The surface covered by this nanobody lay on an RNA-binding protein from Piscirickettsiaceae. It took in one face of a helix near the N-terminus, a neighbouring patch of leucines and histidines, and the C-terminal tail, where charged and hydrophobic side chains sat together. All the structures and outcomes described here came from computer modelling, and none was measured in the laboratory.

Target sequence: MALTIQQKKALRGLAHHLNPVIQIGAKGVTDALMDELNSTLDHHELIKIRINEGDREERKAIIEAVVNATGAELVQSIGKVFVLFRRNPEKKDSDFAQLR

Starting nanobody sequence: QVQLVESGGGLVQAGDSLRLSCAASGLTFRDYIMGWFRQAPGREREFVASINGDGSTPYGTDSVKGRFAISRDNAKNTMYLQMNSLKPEDTAVYYCAALDESIGTERKLYWGQGTQVTVSS

Computed backbone of the complex, before any changes:
Amino acid sequence: MALTIQQKKALRGLAHHLNPVIQIGAKGVTDALMDELNSTLDHHELIKIRINEGDREERKAIIEAVVNATGAELVQSIGKVFVLFRRNPEKKDSDFAQLR
Amino acid sequence: QVQLVESGGGLVQAGDSLRLSCAASGLTFRDYIMGWFRQAPGREREFVASINGDGSTPYGTDSVKGRFAISRDNAKNTMYLQMNSLKPEDTAVYYCAALDESIGTERKLYWGQGTQVTVSS
Repeated sequence: MALTIQQKKALRGLAHHLNPVIQIGAKGVTDALMDELNSTLDHHELIKIRINEGDREERKAIIEAVVNATGAELVQSIGKVFVLFRRNPEKKDSDFAQLR
Repeated sequence: QVQLVESGGGLVQAGDSLRLSCAASGLTFRDYIMGWFRQAPGREREFVASINGDGSTPYGTDSVKGRFAISRDNAKNTMYLQMNSLKPEDTAVYYCAALDESIGTERKLYWGQGTQVTVSS
């Protein structure tokens, strides 16, 4: 189920203070990056990612590719960073359930 | 065990001020992003304000800008929400939240049980 506007605002408020945990370099979207992204989303659900290189259009294309490949919700995109959210239904203590 | 306990809610008139407190225990307080959320009956829980671990960077939603101020005192393991110029639409249960900034273990978001704020016109 897609996030509501209020849910995205809540996630942005929390994510504002997070540091990027994954950096995307010159090689772009690789299989190794996708493995890291999926594992990190499963563990943390809400993550911030930095794209180190590329102009604005190249960064936009990377974000679209990552969103499509992970199935994550795009919460925010500002400059070289973007925020993803993906629920892991196997987590017993879904910490974000209260935001629904 | 992590515990978050809110206090300071009550019944007030439009234009009044209140100060909410959130006392935290069972965690290394300075390692947590702290936040305030609120929920009115029949509505989704909404973000009000958040603050980083050392307290240097407050952040708040547009609807409360200039009226509400978040702060924290890490020596007392306590977060605050100063609410000024209260309006009837601020009526809600206010929840304290704590999010672990670190990435060494599974990230968890903790919630308090809430404190009621009622603003009459």

Residues are numbered sequentially along each chain, with no antibody numbering scheme. In the starting design, the binder's framework and CDR2 lay along the target helix, CDR1 reached target H17 and L18, and CDR3 stretched from target V21 to the tail. Every mutation was made in the binder, and each mutant was built from the best design so far and compared with it.

The first mutant combined Y59Q and T105L. In CDR2, Y59 had rested against target G13 and H16, while T105 in CDR3 had grazed target H43 and H44. Predicted binding was reduced, and the starting design was retained. The model could not place this mutant reliably, so any explanation was tentative, but glutamine may have covered the helix less well than a flat ring.

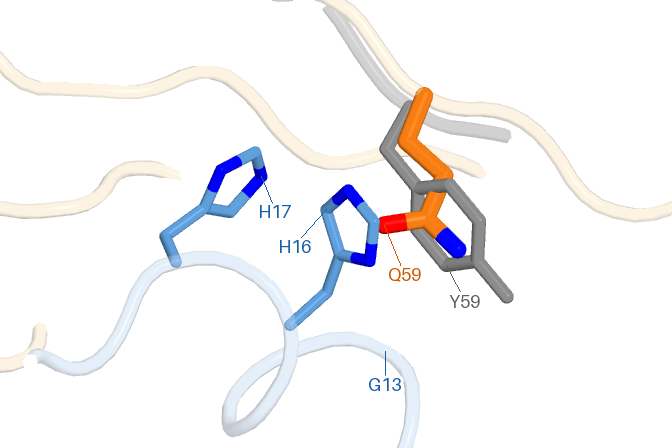
Y59Q near target G13, H16 and H17, with the old side chain gray, the new one orange and target residues blue. Only one of the repeated predictions is pictured each time, with dashes for its possible hydrogen bonds; a bond that most other predictions lack is treated as absent in the text.

I103M and L109R both altered CDR3, where I103 had touched target V21 and L109 had lain against target L14, D95 and F96. This mutant was predicted to bind far more weakly and was dropped. Its pose was also uncertain, although a charge among hydrophobic side chains was a plausible cost of R109.

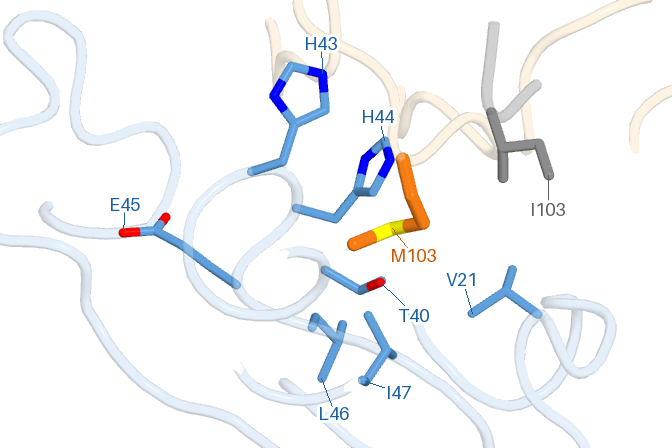
I103M, overlaid on the earlier design's pose, with target V21, H43, H44 and I47.

E101A and G104E changed CDR3 residues that had made no consistent contact with the target. Predicted binding was improved, and this became the best design so far. A101 only brushed target L18 and E104 found no steady partner, so the contacts did not explain the gain.

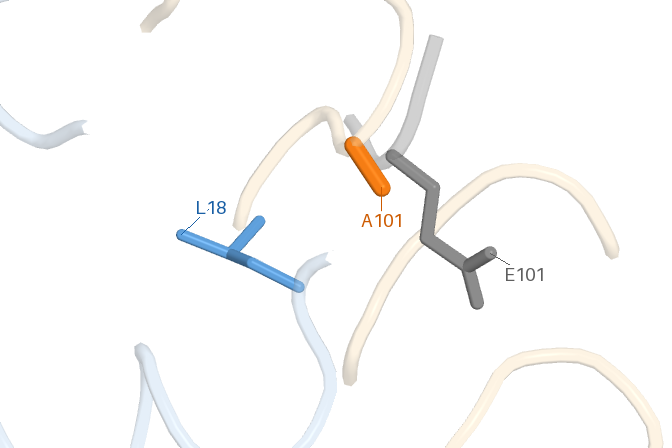
E101A beside target L18.

Next came T57W, at a CDR2 residue that had skimmed target H16 and H17, and I103R, at the contact with target V21. Predicted binding was much weaker, and neither was kept. W57 hardly reached H17, R103 hardly reached V21, and binder E44 lost its contact with target R100. A flexible, charged side chain was probably a poor partner for valine.

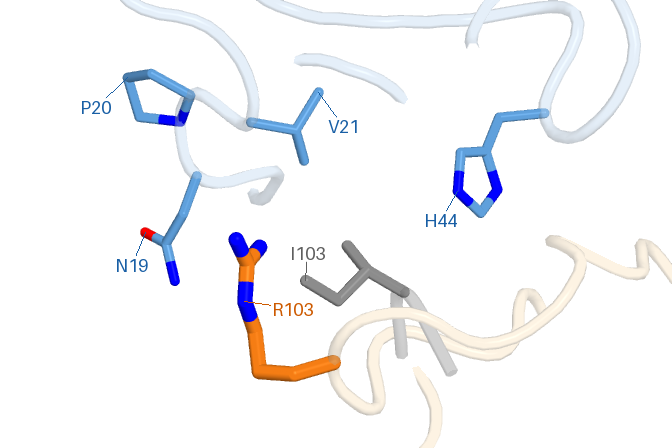
I103R with target N19, P20, V21 and H44.

T105V was paired with E106R. T105 had lightly touched target H43 and H44, and E106 had leaned on target H43 and K91. By the model, this mutant was less likely to bind, so it was set aside. V105 merely grazed H44, while R106 put a positive charge beside K91, suggesting that repulsion contributed.

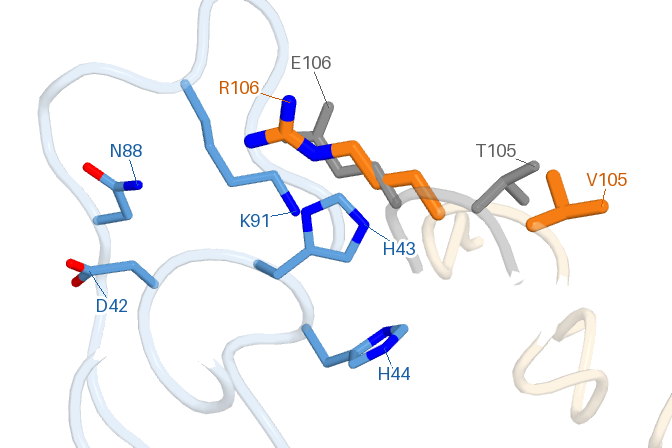
E106R and T105V near target H43, H44 and K91.

I103Y and E106P replaced the isoleucine on target V21 and the glutamate on target H43 and K91. Predicted binding was stronger, and both were carried forward. Y103 packed against target V21, H44 and I47, and hydrogen-bonded to the backbone of target N19. P106 stayed on H43, and the binder backbone formed new hydrogen bonds to H44 at positions 103 and 105, and to H43 at position 107. The ring probably filled a broader patch while proline steadied the loop, though their shares could not be separated.

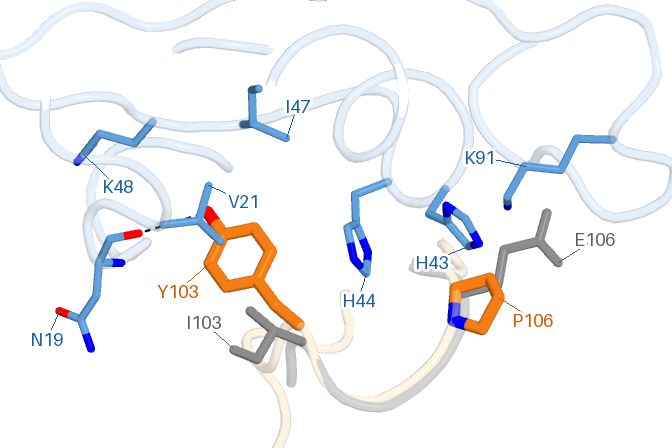
I103Y and E106P among target N19, V21, H43, H44, I47 and K91.

T57Q changed the threonine at the edge of target H16 and H17, and P106E restored glutamate where proline had met target H43. The pair was computed to be unfavorable and was discarded. Q57 scarcely touched H17, and E106 still lay on H43. Since the contacts changed little, losing the rigidity of proline was one possible cause.

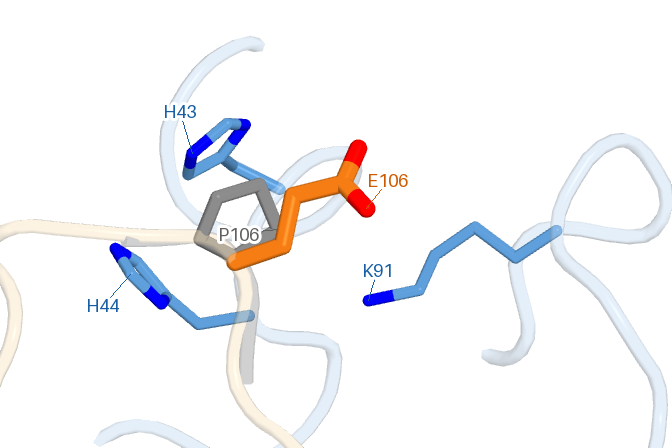
P106E with target H43, H44 and K91.

In the mutant with I33G and R107D, the CDR1 isoleucine had covered target H17 and L18. The CDR3 arginine had packed against target L18 and H44 and hydrogen-bonded to the backbone of target L46, while its own backbone bonded to target H43, H44 and K91. Predicted binding was greatly reduced, and the mutant was rejected. G33 made no steady contact, and D107 touched H44 and target F96 without those hydrogen bonds. Despite new contacts elsewhere, the hold on target A10 and G13 loosened. Both replacements were probably too short.

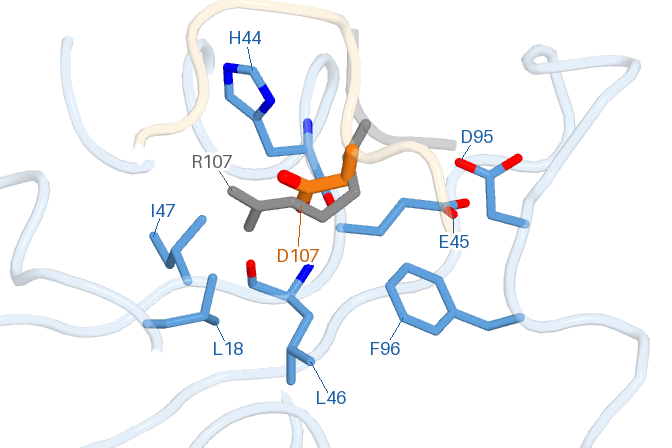
R107D with target L18, H44, L46 and F96.

I51M altered a CDR2 residue whose backbone had hydrogen-bonded to target H17, and A101L enlarged one that had brushed target L18. The result was predicted to bind much more weakly and was not kept. L101 did pack against L18, but M51 lost the bond to H17. The new side chain may have shifted the CDR2 backbone.

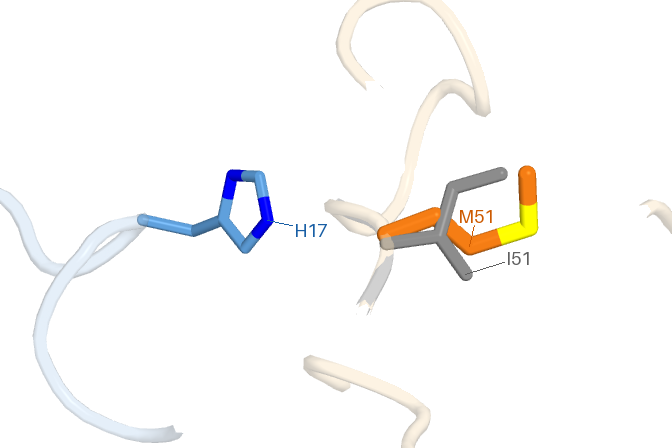
I51M beside target H17.

K108R and L109E faced the tail. K108 had touched target D93 and formed a salt bridge with target D95, while L109 had packed against target L14, D95 and F96. Predicted binding was weaker, so both were dropped. R108 moved the salt bridge to D93, and E109 kept only D95. Giving up the hydrophobic contacts seemed the likelier cost.

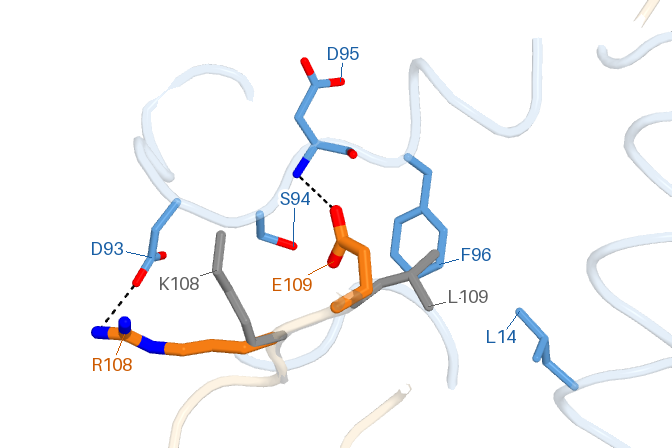
L109E and K108R near target L14, D93, D95 and F96.

Y103P replaced the ring spanning target N19, V21, H44 and I47, and K108Q replaced the lysine at target D93 and D95. This combination was computed to be unfavorable and went no further. P103 just grazed H44, binder T105 lost its bond to that histidine, and Q108 hydrogen-bonded to D93 with no salt bridge. Lost packing and lost charge pairing could both have mattered.

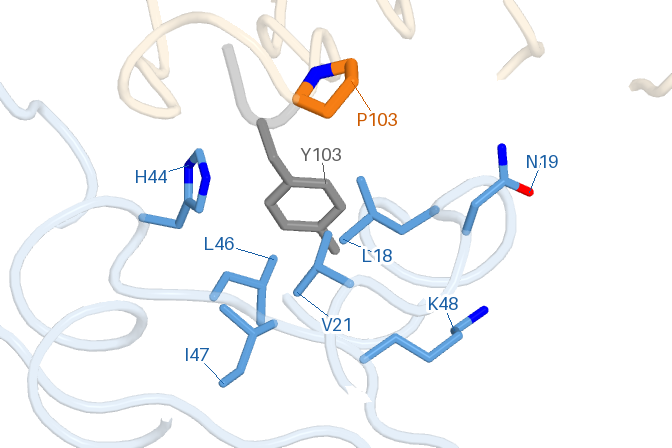
Y103P with target N19, V21, H44 and I47.

R107P and L109I changed the arginine reaching target L18, H44 and L46 and the leucine on target L14, D95 and F96. The model made this mutant far less likely to bind, and it was discarded. P107 kept only its packing on H44, while I109 touched target L14, F96 and L99 but lost a backbone bond to D95. Proline lacks both a backbone NH and a polar tip, which probably explained the missing hydrogen bonds at position 107.

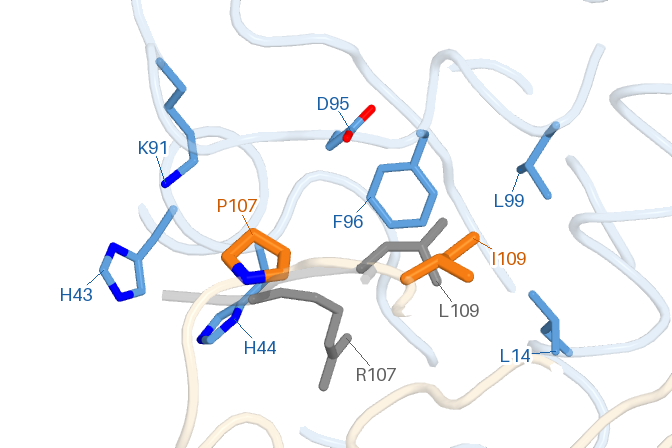
R107P and L109I with target L14, H44, D95, F96 and L99.

P58A and L99M followed. In CDR2, P58 had made no steady contact, and at the base of CDR3, binder L99 had touched target L14. This mutant was predicted to bind more tightly and became the best design so far. A58 only brushed target H17, but M99 reached target L14, L18 and L46. Binder R107 also gained target F96, and binder L109 formed a backbone-to-backbone bond with target D95. Flexible methionine plausibly fitted the leucine cluster better, although it was never tried alone.

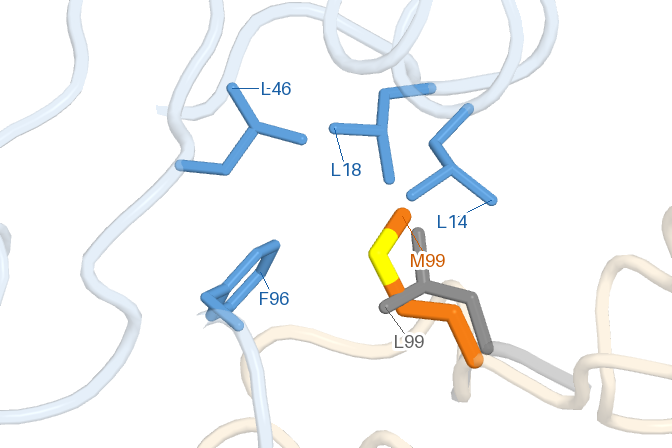
L99M among target L14, L18, L46 and F96.

I33V shortened the side chain on target H17 and L18, and R107M replaced the arginine that packed against target L18, H44 and F96 and bonded to the H44 and L46 backbones. Predicted binding was much weaker, and the mutant was dropped. V33 lost L18, while M107 kept its own backbone bonds to H44 and target K91 but packed only on H44. Length without a hydrogen-bonding tip was apparently insufficient.

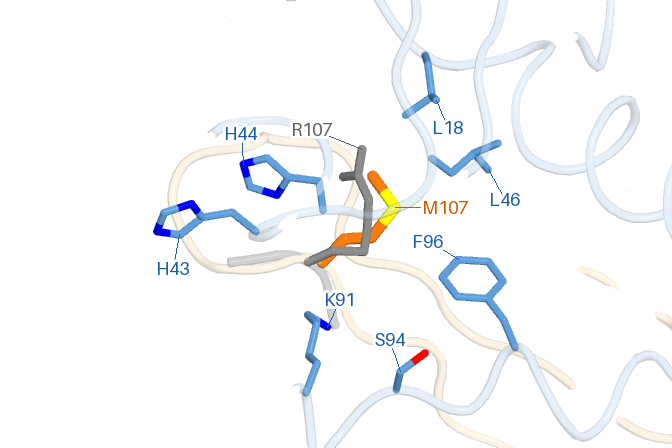
R107M with target L18, H44, L46, K91 and F96.

Y59T removed the ring from target G13 and H16, and R107S shortened the residue between target L18, H44 and F96. Together they were computed to be strongly unfavorable, and neither was retained. T59 touched only H16 and S107 only H44, suggesting that the smaller side chains left both sites underfilled.

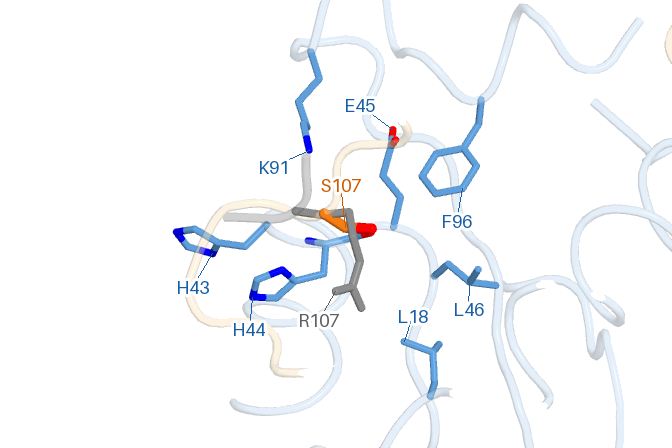
R107S with target L18, H44, L46 and F96.

A58Q changed the alanine near target H17, while R107N again replaced the arginine reaching target L46 and its neighbours. Predicted binding was sharply reduced, so the mutant was set aside. Q58 hydrogen-bonded to target H16, but N107 merely skimmed target K91 and D95, and binder S50 and I51 lost their backbone bonds to H17. Asparagine was polar but probably lacked the reach.

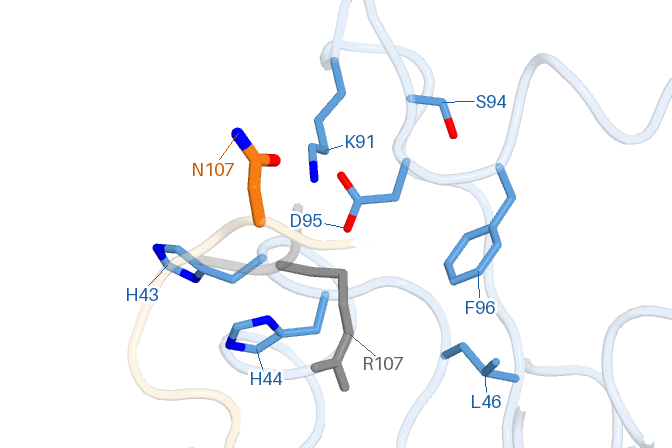
R107N with target H44, L46, K91 and D95.

Y59E was combined with L109I. The tyrosine had covered target G13 and H16, and the leucine had packed on target S94, D95 and F96, pairing its backbone with those of target D93 and D95. This mutant was predicted to bind far more weakly and was rejected. E59 hydrogen-bonded to H16 but left G13, and the CDR2 backbone bonds to target H17 disappeared. I109 touched target L14 and F96 but lost D93. Branching close to the backbone may have disturbed its pairing with the tail.

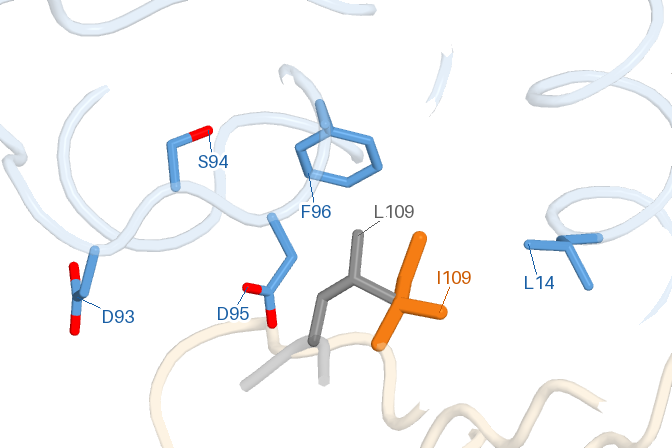
L109I with target L14, D93, S94, D95 and F96.

The best design overall carried P58A, L99M, E101A, I103Y, G104E and E106P. Its predicted binding was much stronger than that of the starting design, and its interface was modelled with confidence.

Final nanobody sequence: QVQLVESGGGLVQAGDSLRLSCAASGLTFRDYIMGWFRQAPGREREFVASINGDGSTAYGTDSVKGRFAISRDNAKNTMYLQMNSLKPEDTAVYYCAAMDASYETPRKLYWGQGTQVTVSS

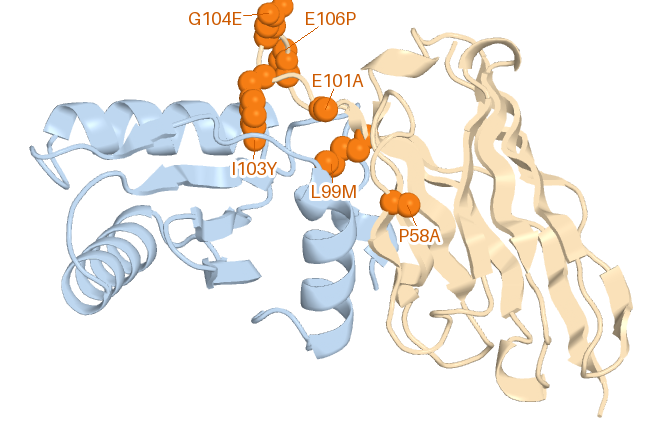
The final complex, with the target pale blue, the binder pale orange and side chains that differ from the start as orange spheres.

Because mutations came in pairs, the preferences at single positions remained inferences. In CDR3, the predictions favored methionine at 99 for target L14, L18 and L46, tyrosine at 103 for target V21, H44 and I47, proline at 106 beside target H43, and leucine at 109 against the tail. The most consistent preference was for arginine at 107, long enough to pack and able to hydrogen-bond to the target backbone: every mutant lacking it had much weaker predicted binding. Along the target helix, the predictions favored keeping binder I33 on H17 and L18, binder Y59 over G13 and H16, and the bonds from binder S50 and I51 to H17. Framework residues F37, E44, F47 and W111 also contributed contacts but were never varied. The predictions argued against shrinking binder residues 33, 59, 103 or 107, placing a charge at 103 or 109, and bringing a positive side chain close to target K91.